The target was a bacterial arsenate reductase.

Target sequence: MITLWHNPRCSKSRQTLALIEASGTKVKIRRYLEDAPSLAELEAARSALGLSPIAMMRTGEARFKELGLRKDSDDALLMQAMADAPILIERPIAFKGTKAVIGRPPEAVNALLSD

Starting binder sequence: SREQLERERRILLRLRRQLRERLDTGNEELERLYRFVQRLVREVEELRRSPEFRRNPERFADEIDEFDDSADESIYEYRQFTQ

A model of the two together, with the target as the first chain:
Amino acid sequence: MITLWHNPRCSKSRQTLALIEASGTKVKIRRYLEDAPSLAELEAARSALGLSPIAMMRTGEARFKELGLRKDSDDALLMQAMADAPILIERPIAFKGTKAVIGRPPEAVNALLSD
Amino acid sequence: SREQLERERRILLRLRRQLRERLDTGNEELERLYRFVQRLVREVEELRRSPEFRRNPERFADEIDEFDDSADESIYEYRQFTQ
């Protein structure tokens, strides 16, 4: 089973979901903009991704500049900003077990599929 | 890249024109989308003209990706009204 942090307005998120469904893998959808991840969930996501916090963020999103964030901001500040403003979280993120990928491109999700 | 930003600029200008043609219907959701797309066009033009972008467009790949995403989301929303 894959958990997908999903934004249906985002084509990459929709395409990633379609790939999971076409594989026959069960998916649990989390609408993370409405059901915001806690800081603990974001730390788990960071660990599963194996990425720095900046690499899992939408640094071009207007909220990033509005909050005074910079690409060299402290990791703890970046993690808290994603918890406070889930719009800053890069999407989609797919999780299976202890592994995660960002579906950009959507085909990155194939690394989590059993086929 | 400069080519990606120009492509998104053209997409947003076309979408803005299409939205403008429908504003006389009085649809508040279309008017909101029109204002949002107008803001995107202004932001794209500001980046396109900026000295920092002209010198080093690759440093703005994340901002251009956001314009791609926002254009895609706006087209998705527009299609909901043209059914």

All structures and binding effects described here were computed, and none was measured.

The first mutant had glycine in place of the binder's Glu66, a helix 4 residue that lay against the target's Arg58, Gly60 and Glu61 and formed a salt bridge with Arg58. It was predicted to bind worse than the starting design, which remained the baseline. No reliable binding pose emerged, perhaps because this design depended on the lost charge pair.

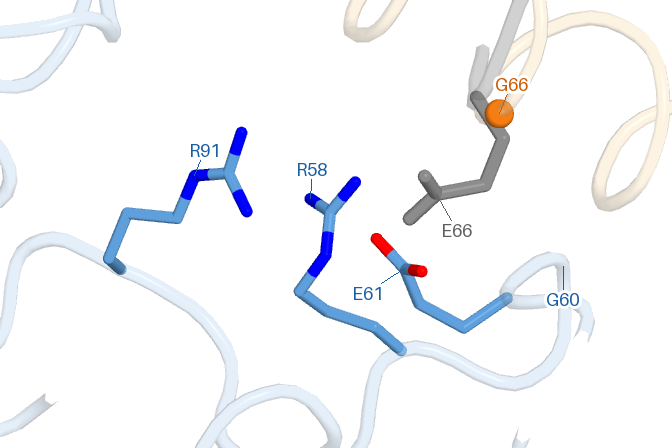
Glycine in place of Glu66 near target Arg58, Gly60 and Glu61, with the old residue gray, the new one orange and the target's residues blue. The close-ups each come from a single predicted structure, whose polar contacts are dashed; the text follows the consensus of the predictions, so the two can differ.

Glutamate was tried in place of Asp69, which paired with the target's Arg91 and Arg104. Predicted binding was essentially unchanged, and aspartate stayed. The longer acid kept those salt bridges, suggesting that charge mattered more here than length. Elsewhere, binder Glu73 gained contact with target Cys10, while binder Asp72 lost a hydrogen bond to target Ser11.

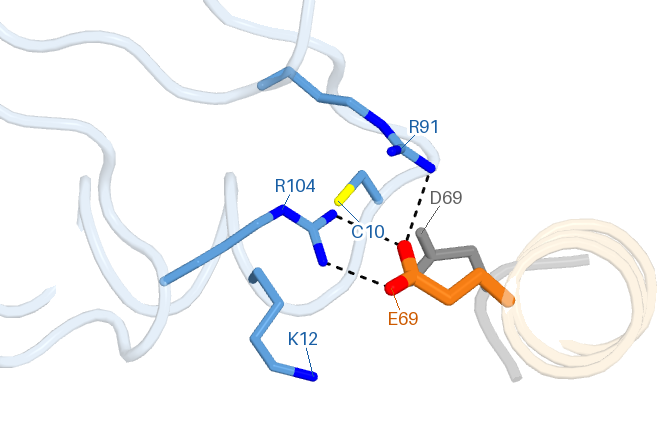
Glutamate in place of Asp69, beside target Arg91 and Arg104.

A double mutant carried alanine in place of Asp72 and arginine in place of Glu77. Asp72 had hydrogen-bonded to the backbone and side chain of target Ser11, and Glu77 had formed a salt bridge with target Arg9. The pair was predicted to destabilize the complex severely and was dropped. The binder could not be placed with confidence. Alanine cannot accept those hydrogen bonds, and arginine would likely repel Arg9, but the effects were not separated.

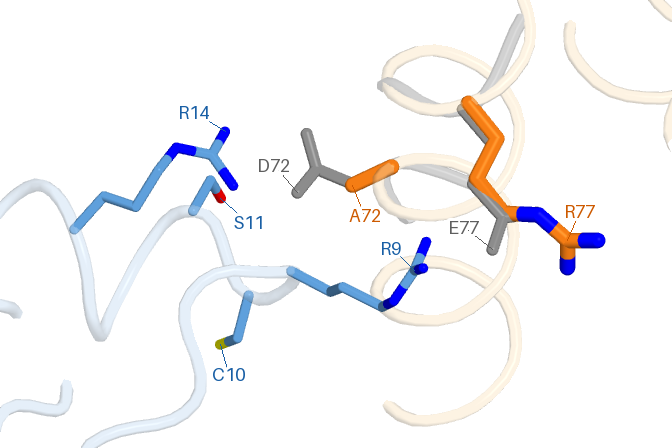
Alanine in place of Asp72 and arginine in place of Glu77, overlaid on the baseline pose near target Arg9 and Ser11.

On helix 1, arginine was put in place of Glu6, which had no lasting contact with the target. The replacement was predicted to be neutral and was not kept. Arginine found no partner either, presumably being too far from the interface.

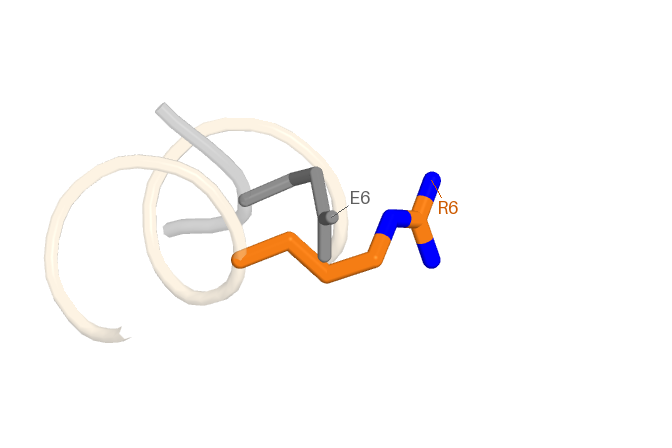
Arginine in place of Glu6, with no target residue close enough to show.

Back on helix 4, lysine went in place of Asp65, another residue without a steady target contact. This mutant was predicted to bind far better and became the baseline. Lys65 formed a salt bridge with target Glu90, and binder Asp72 settled against target Ser11. The new pairing apparently outweighed the cost of bringing a positive charge near the target's Arg91 and Arg104.

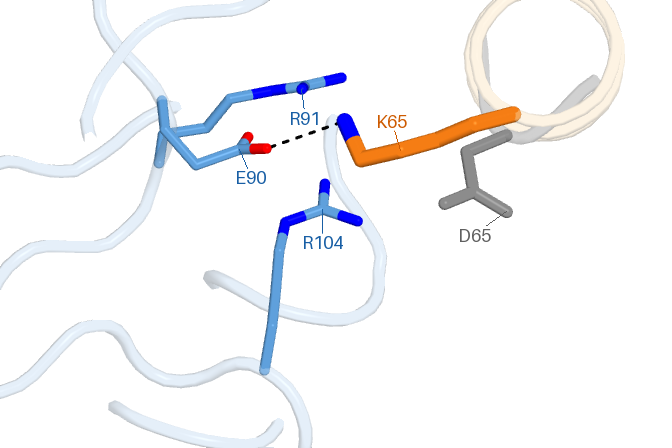
Lysine in place of Asp65, among target Glu90, Arg91 and Arg104.

The next mutant had glutamine in place of both Asp68 and Asp69. Asp68 only grazed target Lys12, whereas Asp69 bridged to target Arg91 and Arg104 while lying near Glu90. Much worse binding was predicted, so both aspartates stayed. No dependable pose was found. Neutralizing Asp69 seemed the likelier cause, given its contacts, although neither replacement was tested alone.

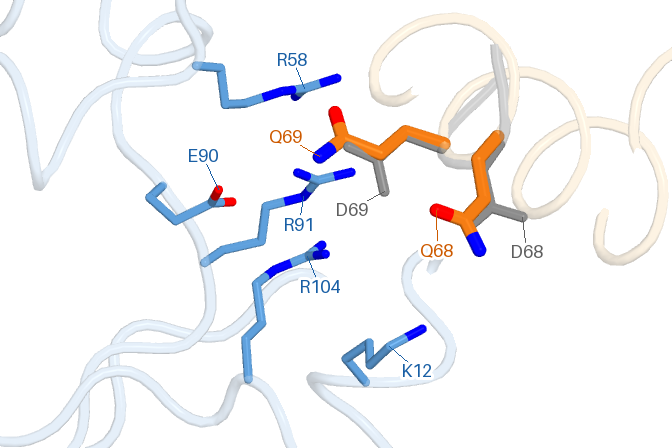
Glutamine in place of Asp68 and Asp69, overlaid on the baseline pose near target Lys12, Arg91 and Arg104.

Glutamate was then placed at position 65, in place of the lysine that paired with target Glu90. This was predicted to destabilize the complex greatly, and lysine was retained. Glu65 reached target Arg104, but the Glu90 bridge disappeared, as did the packing of binder Asp72 against Ser11. With both acids ranking far below lysine, the position seemed to be governed by Glu90 more than by the nearby arginines.

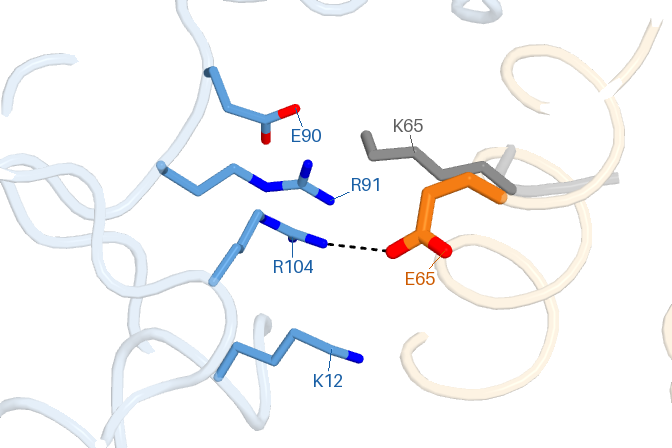
Glutamate in place of Lys65, with target Glu90, Arg91 and Arg104.

Another mutant bore phenylalanine in place of Tyr76, whose ring rested on the target's Arg9 and Arg14. It was predicted to bind about equally well, leaving the baseline as it was. Phenylalanine touched the same arginines, which implied that the hydroxyl contributed little.

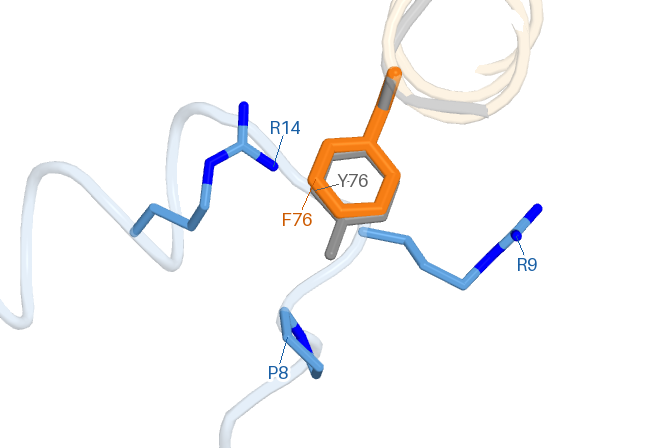
Phenylalanine in place of Tyr76, next to target Pro8, Arg9 and Arg14.

Glycine in place of Glu66 was tested again, now alongside Lys65. In this baseline the glutamate still paired with target Arg58 and lay against Gly60 and Glu61. Here the replacement was predicted to stabilize the complex, and it was carried forward. Gly66 only brushed Gly60, while binder Asp69 took up a salt bridge with Arg58, no longer sat near Glu90 and gave up its packing against Arg91. Binder Lys65 also came near Arg58. Plausibly, once Lys65 anchored the helix, Glu66 became dispensable and its removal allowed a better fit. Position 65 was the only difference between this mutant and the first.

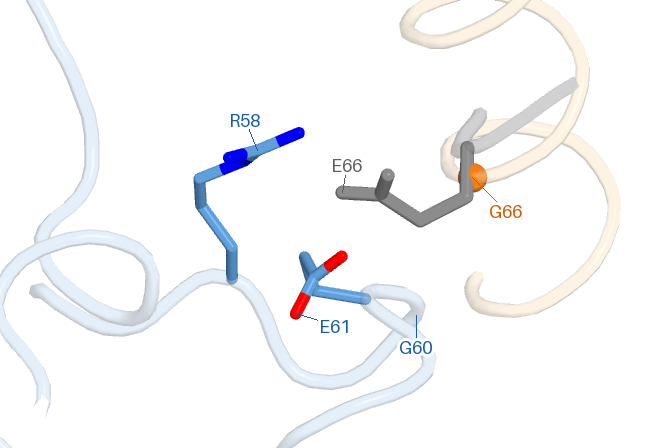
Glycine in place of Glu66, facing target Arg58, Gly60 and Glu61.

Tryptophan in place of Tyr76 came together with aspartate in place of Glu77. The tyrosine had leaned on target Arg9 and Arg14, and the glutamate had paired with Arg9. Better binding was predicted, and both replacements entered the baseline. The new residues kept the same partners, so the contacts did not explain the gain. A broader ring might cover the arginines better, but neither replacement could be credited alone.

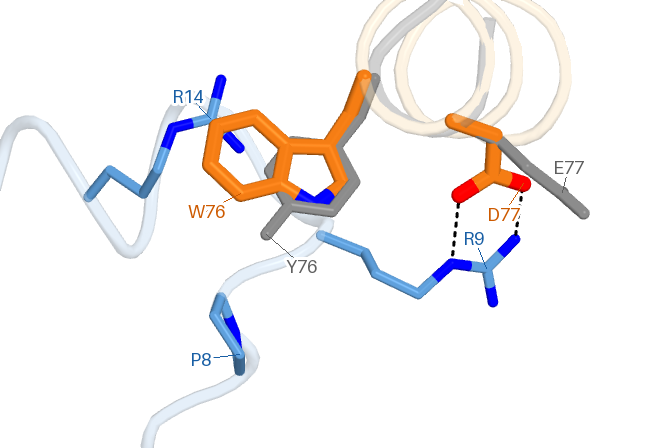
Tryptophan in place of Tyr76 and aspartate in place of Glu77, by target Arg9 and Arg14.

Serine was introduced in place of Glu63, a helix 4 residue with no persistent target partner. The mutant was predicted to bind worse and was set aside. Serine made no steady contact either, yet binder Asp69 lost its bridge to target Arg91 and came near Glu90. The effect was probably indirect, perhaps through lower helix stability or weaker long-range attraction to a positive surface.

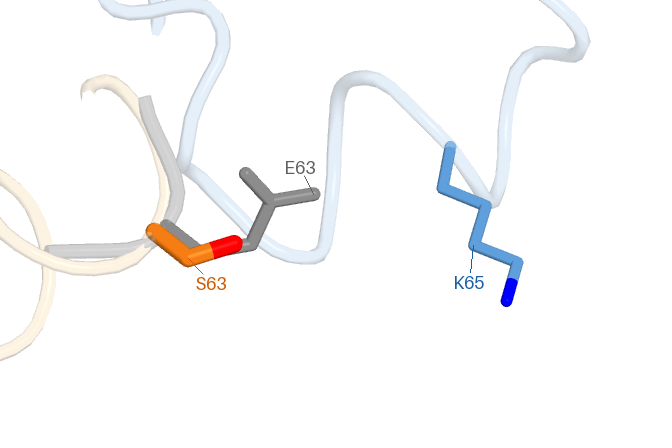
Serine in place of binder Glu63, shown with the target's own Lys65.

Threonine went in place of Gly66, which made only glancing contact with target Gly60. A large destabilization of the complex was predicted, and glycine stayed. Thr66 pressed against Gly60, and binder Asp69 again lost Arg91 and approached Glu90. A side chain branched so near the backbone may have wedged the helix out of position against this target loop.

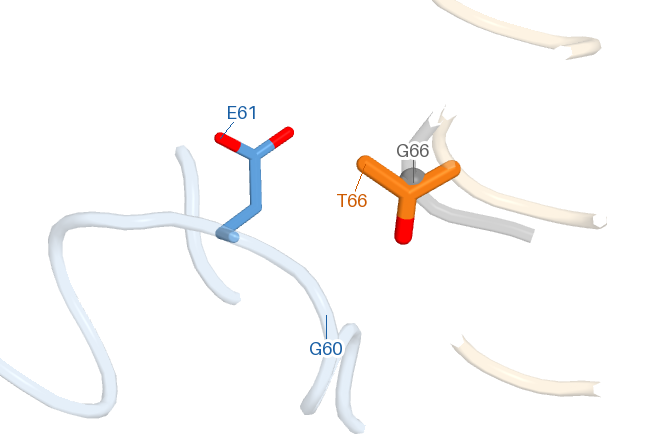
Threonine in place of Gly66, opposite target Gly60 and Glu61.

Glutamine in place of Asp62 was combined with valine in place of Asp69. Asp62 had hydrogen-bonded to target Thr59 and paired with Lys71, while Asp69 had bridged to target Arg58, Arg91 and Arg104. This mutant was predicted to bind far worse and was discarded. Its position on the target was uncertain. Both replacements removed an acid facing positive residues, a likely cause, though their shares of the loss were unknown.

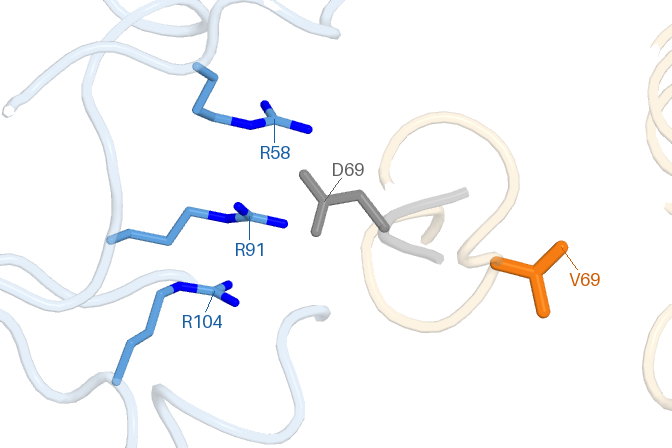
Valine in place of Asp69, overlaid on the baseline pose among target Arg58, Arg91 and Arg104.

Glutamate was tested in place of Trp76, the ring lying against target Arg9 and Arg14. The replacement was predicted to destabilize the complex sharply, so tryptophan remained. No well-defined pose was obtained. Since tyrosine, phenylalanine and tryptophan had all been accommodated, these arginines appeared to favor an aromatic face, suited to packing and cation–π interaction, over another negative charge.

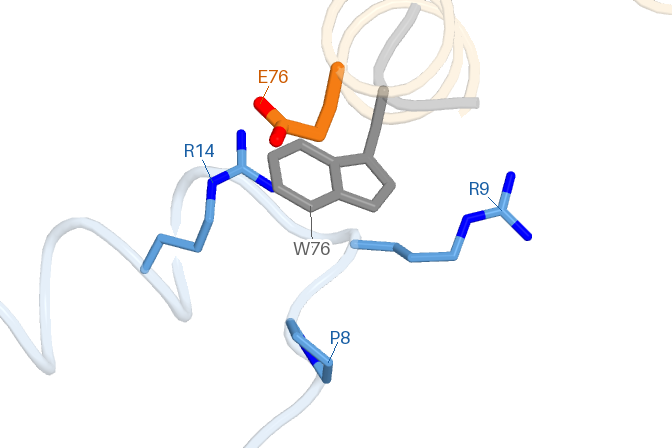
Glutamate in place of Trp76, overlaid on the baseline pose beside target Arg9 and Arg14.

A further mutant carried tyrosine in place of Asp77, a salt-bridge partner of target Arg9. It was predicted to bind worse and was not adopted. Tyr77 lay against Arg9 without the charge pairing, and binder Trp76 lost contact with target Arg14. An acid at position 77 may therefore have helped to seat the neighboring ring as well as holding Arg9.

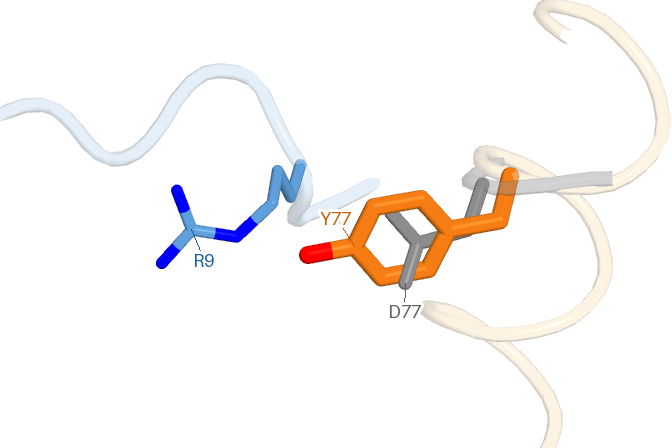
Tyrosine in place of Asp77, alongside target Arg9.

Aspartate was put in place of Glu73, which rested against target Arg9 and formed salt bridges with Arg9 and Arg91. Far worse binding was predicted, and glutamate was kept. Asp73 retained the same partners, so its own contacts did not account for the loss. However, binder Asp69 lost its bridge to Arg91 and came near Glu90, suggesting that the shorter acid held its partners only by distorting the surrounding network.

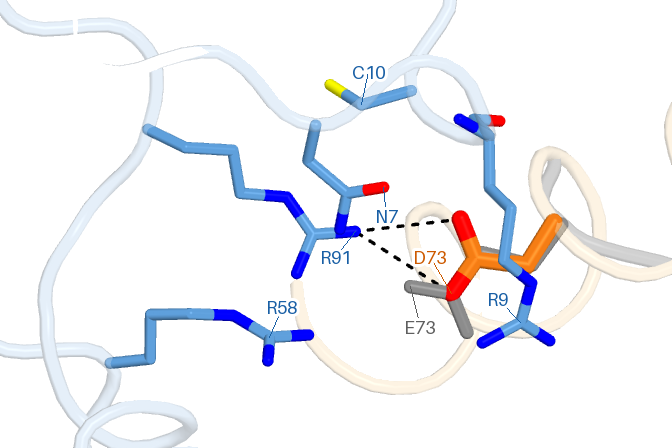
Aspartate in place of Glu73, near target Arg9, Cys10 and Arg91.

The best design overall had lysine in place of Asp65, glycine in place of Glu66, tryptophan in place of Tyr76 and aspartate in place of Glu77. It was predicted to bind far better than the starting design, with a confidently modelled interface.

Its sequence: SREQLERERRILLRLRRQLRERLDTGNEELERLYRFVQRLVREVEELRRSPEFRRNPERFADEIKGFDDSADESIWDYRQFTQ

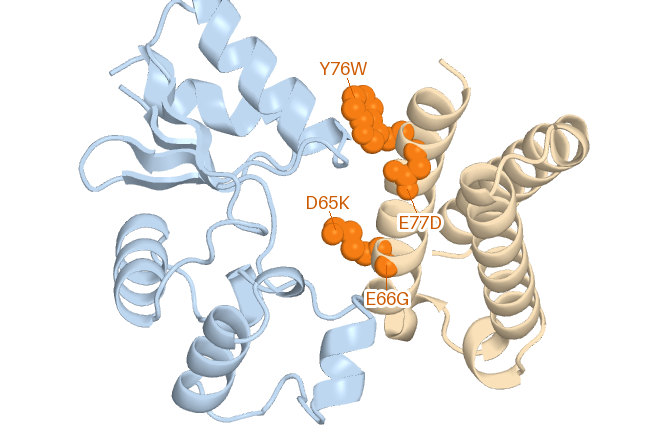
The whole final complex, with the target pale blue, the binder pale orange and the side chains that differ from the start as orange spheres.

Taken together, the predictions favored a binder whose helix 4 presented acids to the target's arginine-rich surface, most of it formed by loops. Asp62 met target Thr59 and Lys71, Asp69 engaged Arg58, Arg91 and Arg104, and Asp72 hydrogen-bonded to Ser11. Position 73 was best as glutamate, long enough to span Arg9 and Arg91, and position 77 as an acid facing Arg9. Among these acids, the predictions favored lysine at 65 to pair with target Glu90, glycine at 66 provided that lysine was present, and an aromatic ring at 76 against target Arg9 and Arg14. They disfavored acids at 65 or 76, threonine at 66, tyrosine at 77, serine in place of Glu63, and every double replacement that stripped negative charge from the interface.